# Reading a Nanobody Interface on an FKBP-Type Isomerase

How do you grip a surface that is greasy and polar at once? Our target, an FKBP-type peptidyl-prolyl cis-trans isomerase from Spirochaetales, poses that problem. Aromatic and aliphatic side chains offer places to bury nonpolar groups, but acids, bases and exposed backbone sit among them, and a polar group buried without a partner pays a price. Every structure and every verdict on binding here is computed from a modelled interface, not measured at the bench.

The sequence shown may be one domain of the whole protein. Enzymes of this family speed the cis-trans flip of peptide bonds that precede proline.

Target: GTGTKVQAGNTVSVNYKGMFLNGEVFDASDFHGGPFQFQAGAGRVIPGWDQMVLDMKKGEKRIAVLPPELAYGERGAGGVIPPNAFLVFEMELVAIK

Our binder is a nanobody, numbered sequentially along the chain shown. It begins as follows.

Starting binder: QVQLVESGGGLVQPGGSLRLSCVDSRSTFTFVSRNWYRQAPGKERELVAALIGRVYTKYADSVKGRFTISRDNAKNTVYLQMRDLKPEDTAVYYCNLVRFGYNDPDPWGQGTQVTVSS

Modelled complex:
């Protein structure tokens, strides 16, 4: 990574790949044609994503295993993510605004 | 307000075909998976097909090769083309939208009944 660390309130752009523990991909920014933008620390995304980006610098790539309480919890996500799932996210911070 | 409206269900004989439609008034959402689900009586709702982003598709094993998910961007409509229908496909079918990375659940619609008589 280069430059300053992400601060809460910054808008960040990330490339990501989300996987189950067995390596099966359930989503990736590439499926959507480019990086995803969100406001860091605003509670608008799953808590694990806020935690990841608030510890990252521009250009940094990180892999994390998120327990369900930092992801989709008991609810899961639309049957694509089962209840109480541990998820692996690969994330690259490509821009801070 | 999320408004997903399913249609196209009906009664069909085994081996027949139906095309389900889902009109999505939130056509501007990005980074979404547009999904079809079904729920048979006494069973849990299960994912049938997902269109993730622009062209990436996934299917339940039980429907692979028989069902095709697609989207018409001009009509903001997601389709489920069902072919070679079997009595086991009898269920209420629902469409839904999943925003990966987001912390917002999406509400379910009323669904559309598909009945395959044997």
């Amino acid at each position: 990574g280069t430059g300053t660390k992400v601060q809460a309130g910054n808008t960040v752009s990330v490339n990501y790949k989300g996987m189950f523990l067995n390596g099966e991909v359930f989503d990736a920014s590439d499926f959507h044609g480019g990086p995803f933008q969100f406001q860091a620390g605003a509670g608008r995304v799953i808590p694990g994503w806020d935690q990841m980006v608030l510890d990252m610098k521009k250009g940094e790539k990180r892999i994390a295993v998120l327990p369900p309480e930092l992801a989709y919890g008991e609810r899961g996500a639309g049957g694509v993510i089962p209840p109480n799932a541990f998820l692996v996210f690969e994330m690259e911070l490509v821009a801070i605004k | 307000q999320v408004q997903l409206v399913e249609s196209g269900g009906g009664l069909v004989q085994p081996g027949g075909s139906l095309r389900l439609s889902c009109v999505d008034s939130r056509s501007t959402f990005t980074f979404v998976s547009r999904n079809w689900y079904r729920q048979a009586p006494g069973k849990e709702r299960e994912l049938v097909a997902a269109l993730i982003g622009r062209v990436y598709t996934k299917y339940a094993d039980s429907v692979k090769g028989r069902f095709t998910i697609s989207r018409d961007n001009a009509k903001n409509t997601v389709y489920l083309q069902m072919r070679d229908l079997k009595p086991e496909d009898t269920a209420v079918y629902y469409c839904n939208l999943v925003r990966f990375g987001y912390n917002d659940p999406d509400p379910w619609g009323q669904g559309t009944q598909v009945t395959v008589s044997s």

In the starting model, binder F31 in CDR1 lies against target Y16, S29, H32, P35 and F36. In CDR3, binder F100 meets target F26, D27, V80 and I81. CDR2 runs between them, close to target F31. Each round tests one substitution on the working design, meaning the best design so far.

## Y56K

How would you characterise the impact of Y56K on the bound state? Binder Y56, in CDR2, rests its ring against target F31.

Prediction: the bound state is stabilised, by a plain margin, and K56 joins the working design. The new lysine still packs against target F31, while neighbouring K58 loses its salt bridge with target E24. Lysine's long aliphatic stretch can plausibly replace the ring here, but the contacts don't explain why it does better.

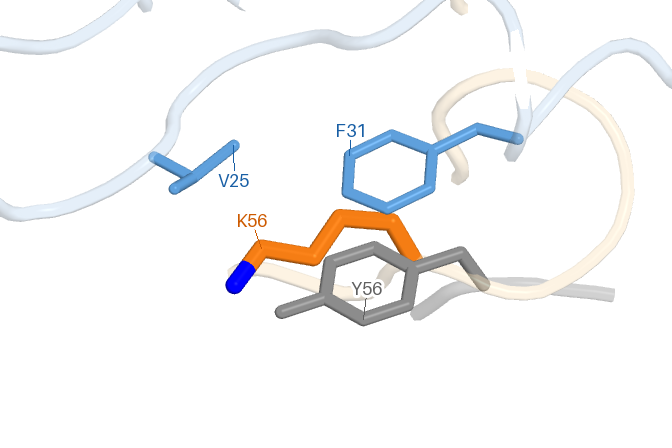
Close-up of Y56K, old side chain gray and new one orange, with target V25 and F31 in blue. The close-ups each come from a single predicted structure, whose polar contacts are dashed; a bond that most other predictions lack is treated as absent in the text.

## R54D

We introduce R54D, also in CDR2. R54 shares a backbone-to-backbone hydrogen bond with target F31 and packs against target H32. What happens to binding?

Prediction: binding stays put, and the working design keeps R54. D54 makes only slight contact with target F31. Nearby, V55 now packs on that phenylalanine, and the K56 side chain hydrogen-bonds to the backbone of target V25. Perhaps these gains offset the losses.

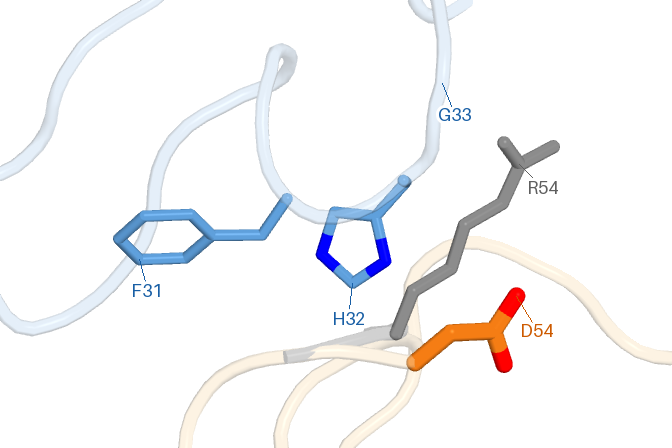
Close-up of R54D with target F31, H32 and G33.

## F100R

Is F100R bad news for the binding of the binder? F100 sits in CDR3, packed among target F26, D27, V80 and I81.

Prediction: yes, very bad news, and F100 stays. The model finds no reliable placement for the complex, so there are no new contacts to read. A likely reason is that a charged group is costly to bury where a nonpolar ring sat, even with target D27 nearby.

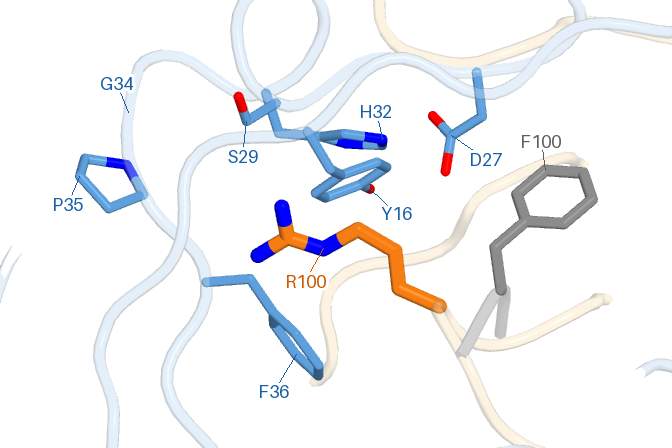
Close-up of F100R with target residues including Y16, D27, H32 and F36.

## P105D

After P105D, does the binder attach to the target better than before? P105, late in CDR3, packs against target R75.

Prediction: no, about as before, so P105 remains. D105 has no lasting contact with the target, although its charge is opposite to that of R75. Elsewhere, V55 picks up packing on target F31. The lost contact at R75 seems to carry little weight.

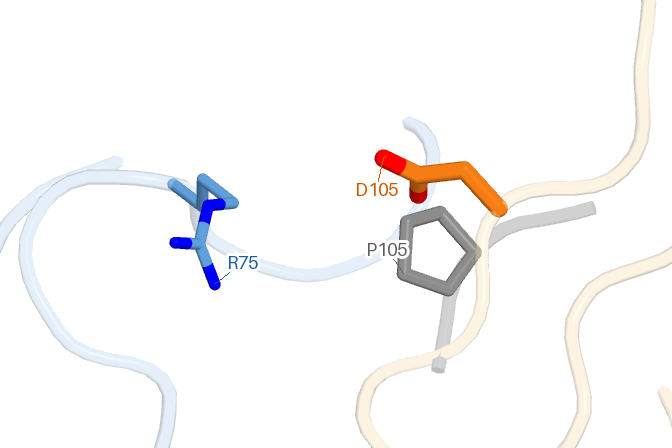
Close-up of P105D with target R75.

## F100K

Does F100K compromise binding? The residue at stake is again the CDR3 phenylalanine, nestled against target F26, D27, V80 and I81.

Prediction: yes, binding is badly compromised, and F100 is kept. Once more the model offers no trustworthy pose. Lysine is slimmer than arginine but also charged, which fits the idea that burying charge is the difficulty.

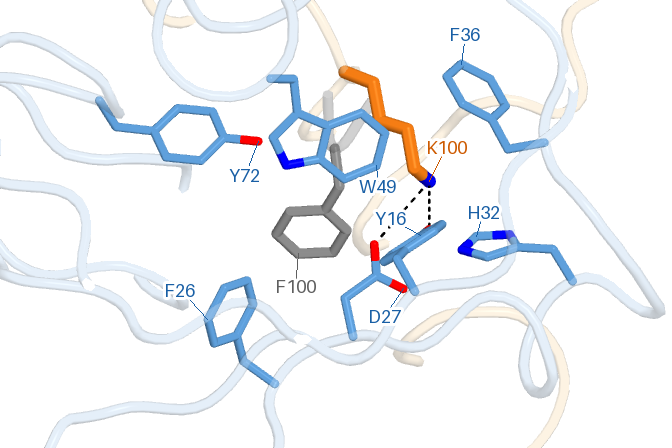
Close-up of F100K with target residues including F26, D27, W49 and Y72.

## G53Y

Does the G53Y variant bind the target less well than the working design? G53, in CDR2, has no side chain beyond a hydrogen and only grazes target F31 and H32.

Prediction: yes, far less well, and the glycine stays. No dependable pose emerges. The probable problem is bulk: a large ring needs room where there was almost nothing.

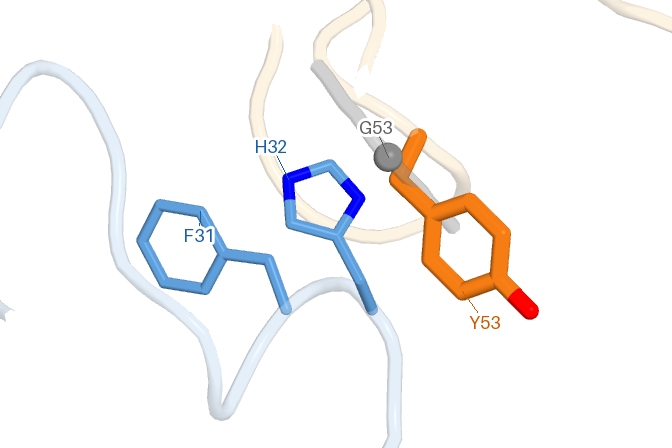
Close-up of G53Y with target F31 and H32.

## I52P

How would you characterise the impact of I52P on the bound state? I52, in CDR2, packs against target D27 in the working design.

Prediction: the bound state is strongly destabilised, and I52 stays. The model again fails to settle on a pose. Proline's ring restricts the backbone, so the loop may no longer hold its shape, though without a pose this remains a guess.

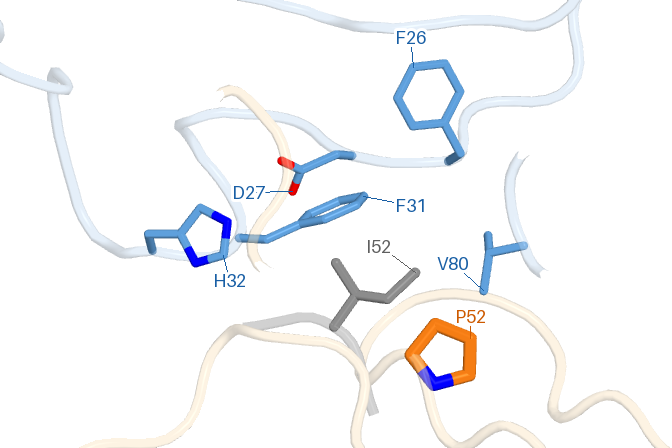
Close-up of I52P with target residues including D27, F31, H32 and V80.

## F31Q

We introduce F31Q in CDR1. Binder F31 packs against target Y16, S29, H32, P35 and F36. What happens to binding?

Prediction: binding stays put, and the working design keeps F31. Q31 still packs on target Y16, H32 and F36, and it hydrogen-bonds to Y16 and H32. Those polar contacts may make up for the lost ring.

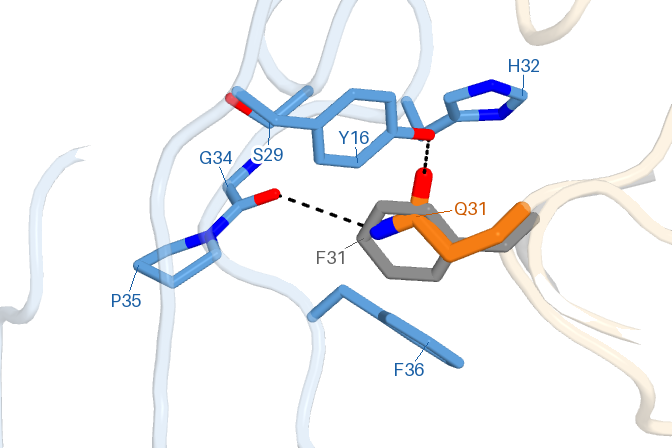
Close-up of F31Q with target residues including Y16, H32, P35 and F36.

## R54L

Is R54L bad news for the binding of the binder? R54 holds its backbone-to-backbone hydrogen bond with target F31 and packs against target H32.

Prediction: no, neither good nor bad, and R54 stays. L54 keeps both contacts. Arginine's charge therefore appears to matter little here.

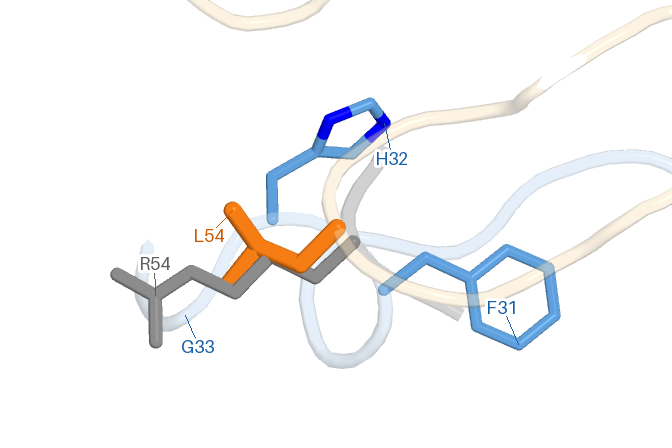
Close-up of R54L with target F31, H32 and G33.

## P105A

After P105A, does the binder attach to the target better than before? P105 still packs on target R75.

Prediction: yes, far better, and A105 enters the working design. Alanine itself makes no lasting contact. Elsewhere, the K56 side chain hydrogen-bonds to the backbone of target V25, while the F100 backbone bonds to target Y72 and its ring gains A77 but gives up F26. V98 loses A77, and G101 loses its hydrogen bond to Y72. Since aspartate also gave up R75 without any gain, losing that contact cannot be the explanation; a small, uncharged residue may simply suit this edge better.

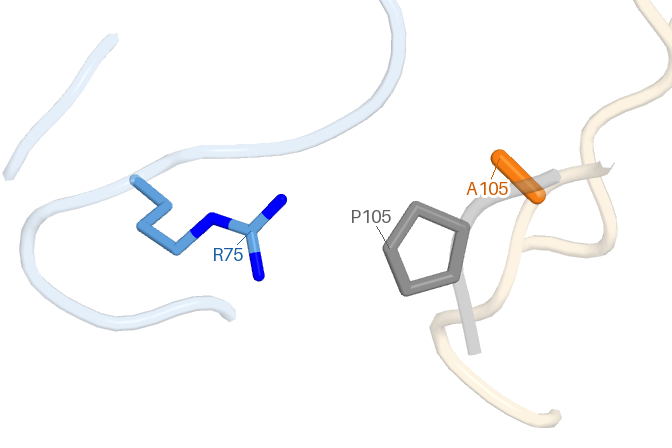
Close-up of P105A with target R75.

## F100H

Does F100H compromise binding? In the updated working design, F100 packs on target D27, A77, V80 and I81, and its backbone hydrogen-bonds to Y72.

Prediction: yes, badly, and F100 stays. H100 hydrogen-bonds to target D27 and packs on it, but the contacts with A77, V80, I81 and Y72 disappear. K56 also loses its bond to V25. One polar contact probably cannot repay so much lost nonpolar packing.

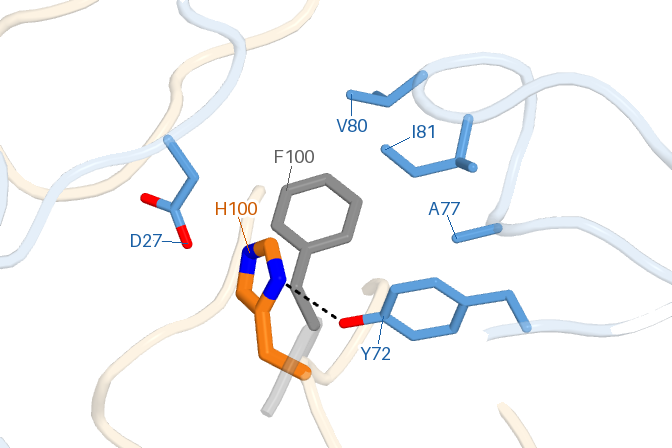
Close-up of F100H with target D27, Y72, A77, V80 and I81.

## V55A

Does the V55A variant bind the target less well than the working design? V55, in CDR2, packs against target F31.

Prediction: yes, less well, by a plain margin, and V55 stays. A55 has no steady contact with the target. K56 loses its bond to V25, F100 its backbone bond to Y72 and Y102 its packing on R44, while the G101 backbone gains a bond to Y72. Alanine is likely too short to reach target F31.

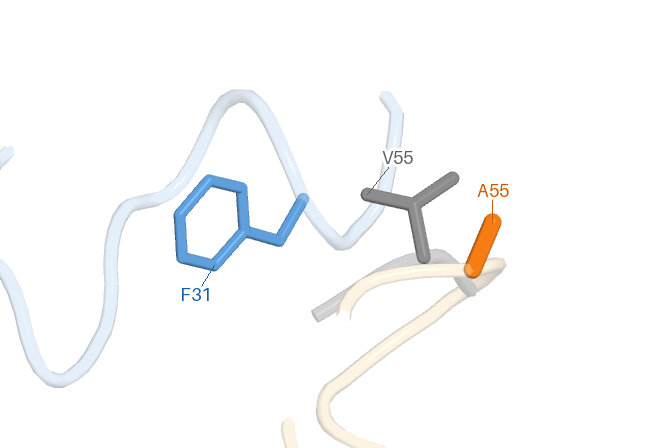
Close-up of V55A with target F31.

## V55G

How would you characterise the impact of V55G on the bound state? The same valine is packed on target F31.

Prediction: the bound state is strongly destabilised, and V55 stays. G55 touches nothing steadily. I52 loses target D27, and the side chains of K56 and K58 lose their hydrogen bonds to the backbones of V25 and V80. Removing the whole side chain costs more than trimming it, as expected if nonpolar size matters here.

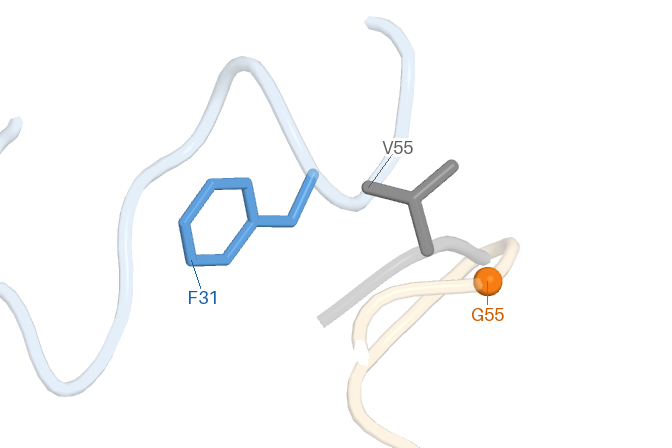
Close-up of V55G with target F31.

## N103S

We introduce N103S in CDR3, where N103 packs against target Y72. What happens to binding?

Prediction: binding decreases sharply, and N103 stays. The S103 backbone hydrogen-bonds to target R75, but the packing on Y72 is gone. V98 gains A77, while F100 loses A77 and its backbone bond to Y72, and K56 loses V25. Serine is shorter, which may be why it leaves Y72 uncovered.

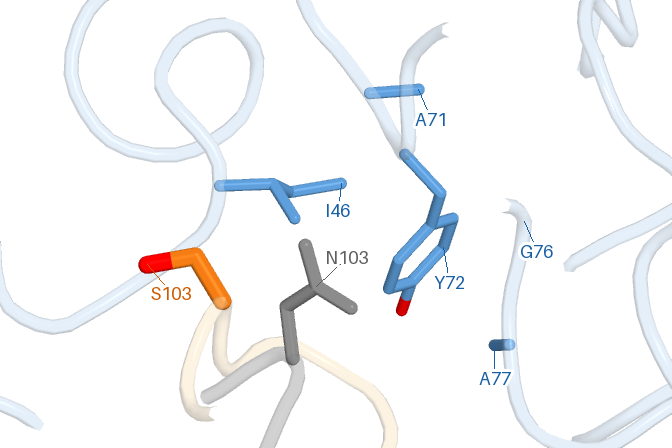
Close-up of N103S with target residues including I46, A71, Y72 and A77.

## F31R

Is F31R bad news for the binding of the binder? Binder F31 still packs on target Y16, S29, H32, P35 and F36.

Prediction: yes, very bad news, and F31 stays. R31 keeps only target H32 and F36. I52 loses D27, K56 loses V25, and F100 loses its backbone bond to Y72; V98 gains A77, and the G101 backbone gains Y72. Because neutral glutamine held its own here, arginine's charge is a more likely culprit than the missing ring.

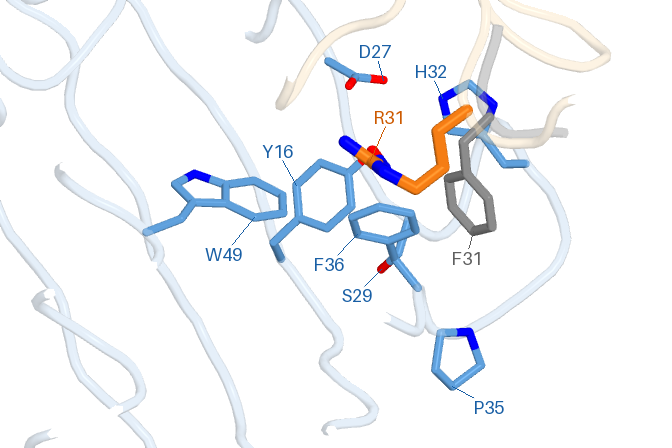
Close-up of F31R with target residues including Y16, H32, P35 and F36.

## D106S

After D106S, does the binder attach to the target better than before? D106, near the end of CDR3, has no steady contact with the target.

Prediction: yes, plainly better, and S106 joins the working design. Serine makes no steady contact either. F100 gains packing on target Y72, and K58 loses its bond to the V80 backbone. These small shifts don't explain the gain.

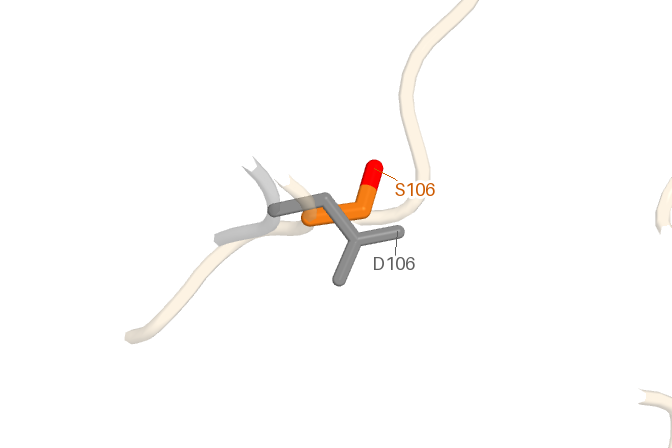
Close-up of D106S, with no target residue close enough to be drawn.

## F100L

Does F100L compromise binding? F100 now packs on target D27, Y72, A77, V80 and I81, with its backbone bonded to Y72.

Prediction: no, binding is intact, and the working design keeps F100. L100 still packs on D27 and Y72 and keeps the backbone bond, and K58 regains the V80 backbone. Packing on A77, V80 and I81 is lost. Leucine is nonpolar, which is probably why it is tolerated where charged and polar residues are not.

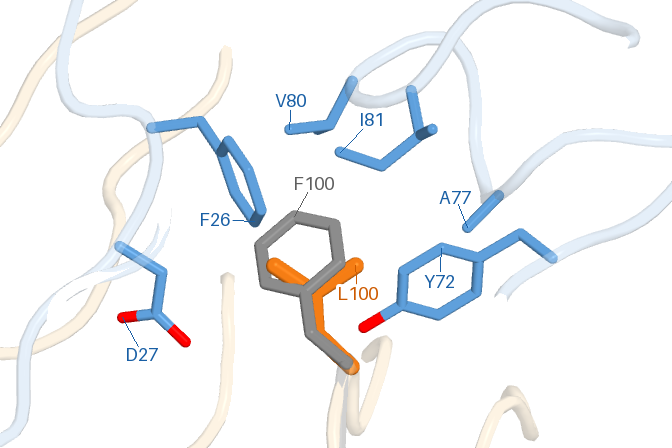
Close-up of F100L with target residues including D27, Y72, V80 and I81.

## G53S

Does the G53S variant bind the target less well than the working design? G53 barely brushes target F31 and H32.

Prediction: yes, far less well, and G53 stays. S53 does pack on target F31, but R54 loses its backbone bond there, L47 loses V80, and F100 swaps Y72 for F26. V98 gains A77. Even a small side chain seems to disturb this tight spot.

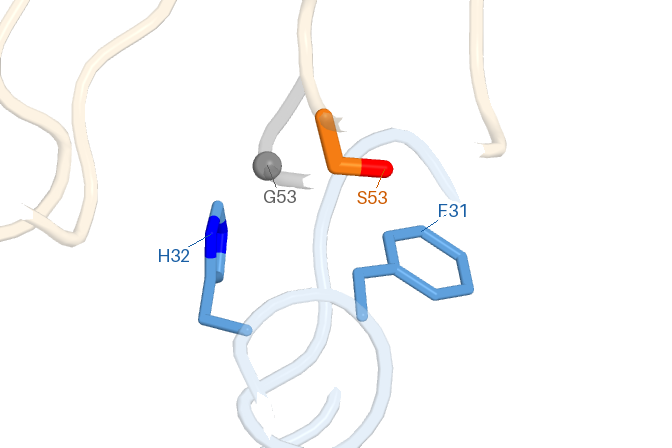
Close-up of G53S with target F31 and H32.

## The Design That Remains

The overall best carries Y56K, P105A and D106S, and is predicted to bind far better than the starting binder.

Final binder: QVQLVESGGGLVQPGGSLRLSCVDSRSTFTFVSRNWYRQAPGKERELVAALIGRVKTKYADSVKGRFTISRDNAKNTVYLQMRDLKPEDTAVYYCNLVRFGYNDASPWGQGTQVTVSS

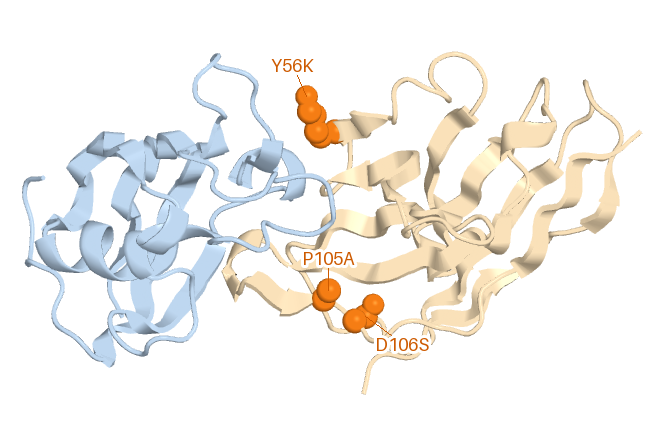
The whole final complex, target pale blue and binder pale orange, with the changed side chains as orange spheres.

## What This Target Wants from a Binder

The predictions favor a nonpolar side chain at position 100, facing target D27, Y72, A77, V80 and I81. Phenylalanine and leucine serve about equally; arginine, lysine and histidine do not. At 31, against target Y16, H32 and F36, phenylalanine or neutral glutamine is favored, and arginine is to be avoided.

In CDR2, keep glycine at 53 and valine's bulk at 55, against target F31. Lysine is preferred to tyrosine at 56. Position 54 is forgiving, accepting arginine, leucine or aspartate. Proline fails at 52, but nothing else was tried there. In CDR3, asparagine at 103 outdoes serine beside target Y72.

The last lesson is humbler. Alanine at 105 and serine at 106 help without steadily touching the target, so contacts alone don't tell us everything about which substitution will pay.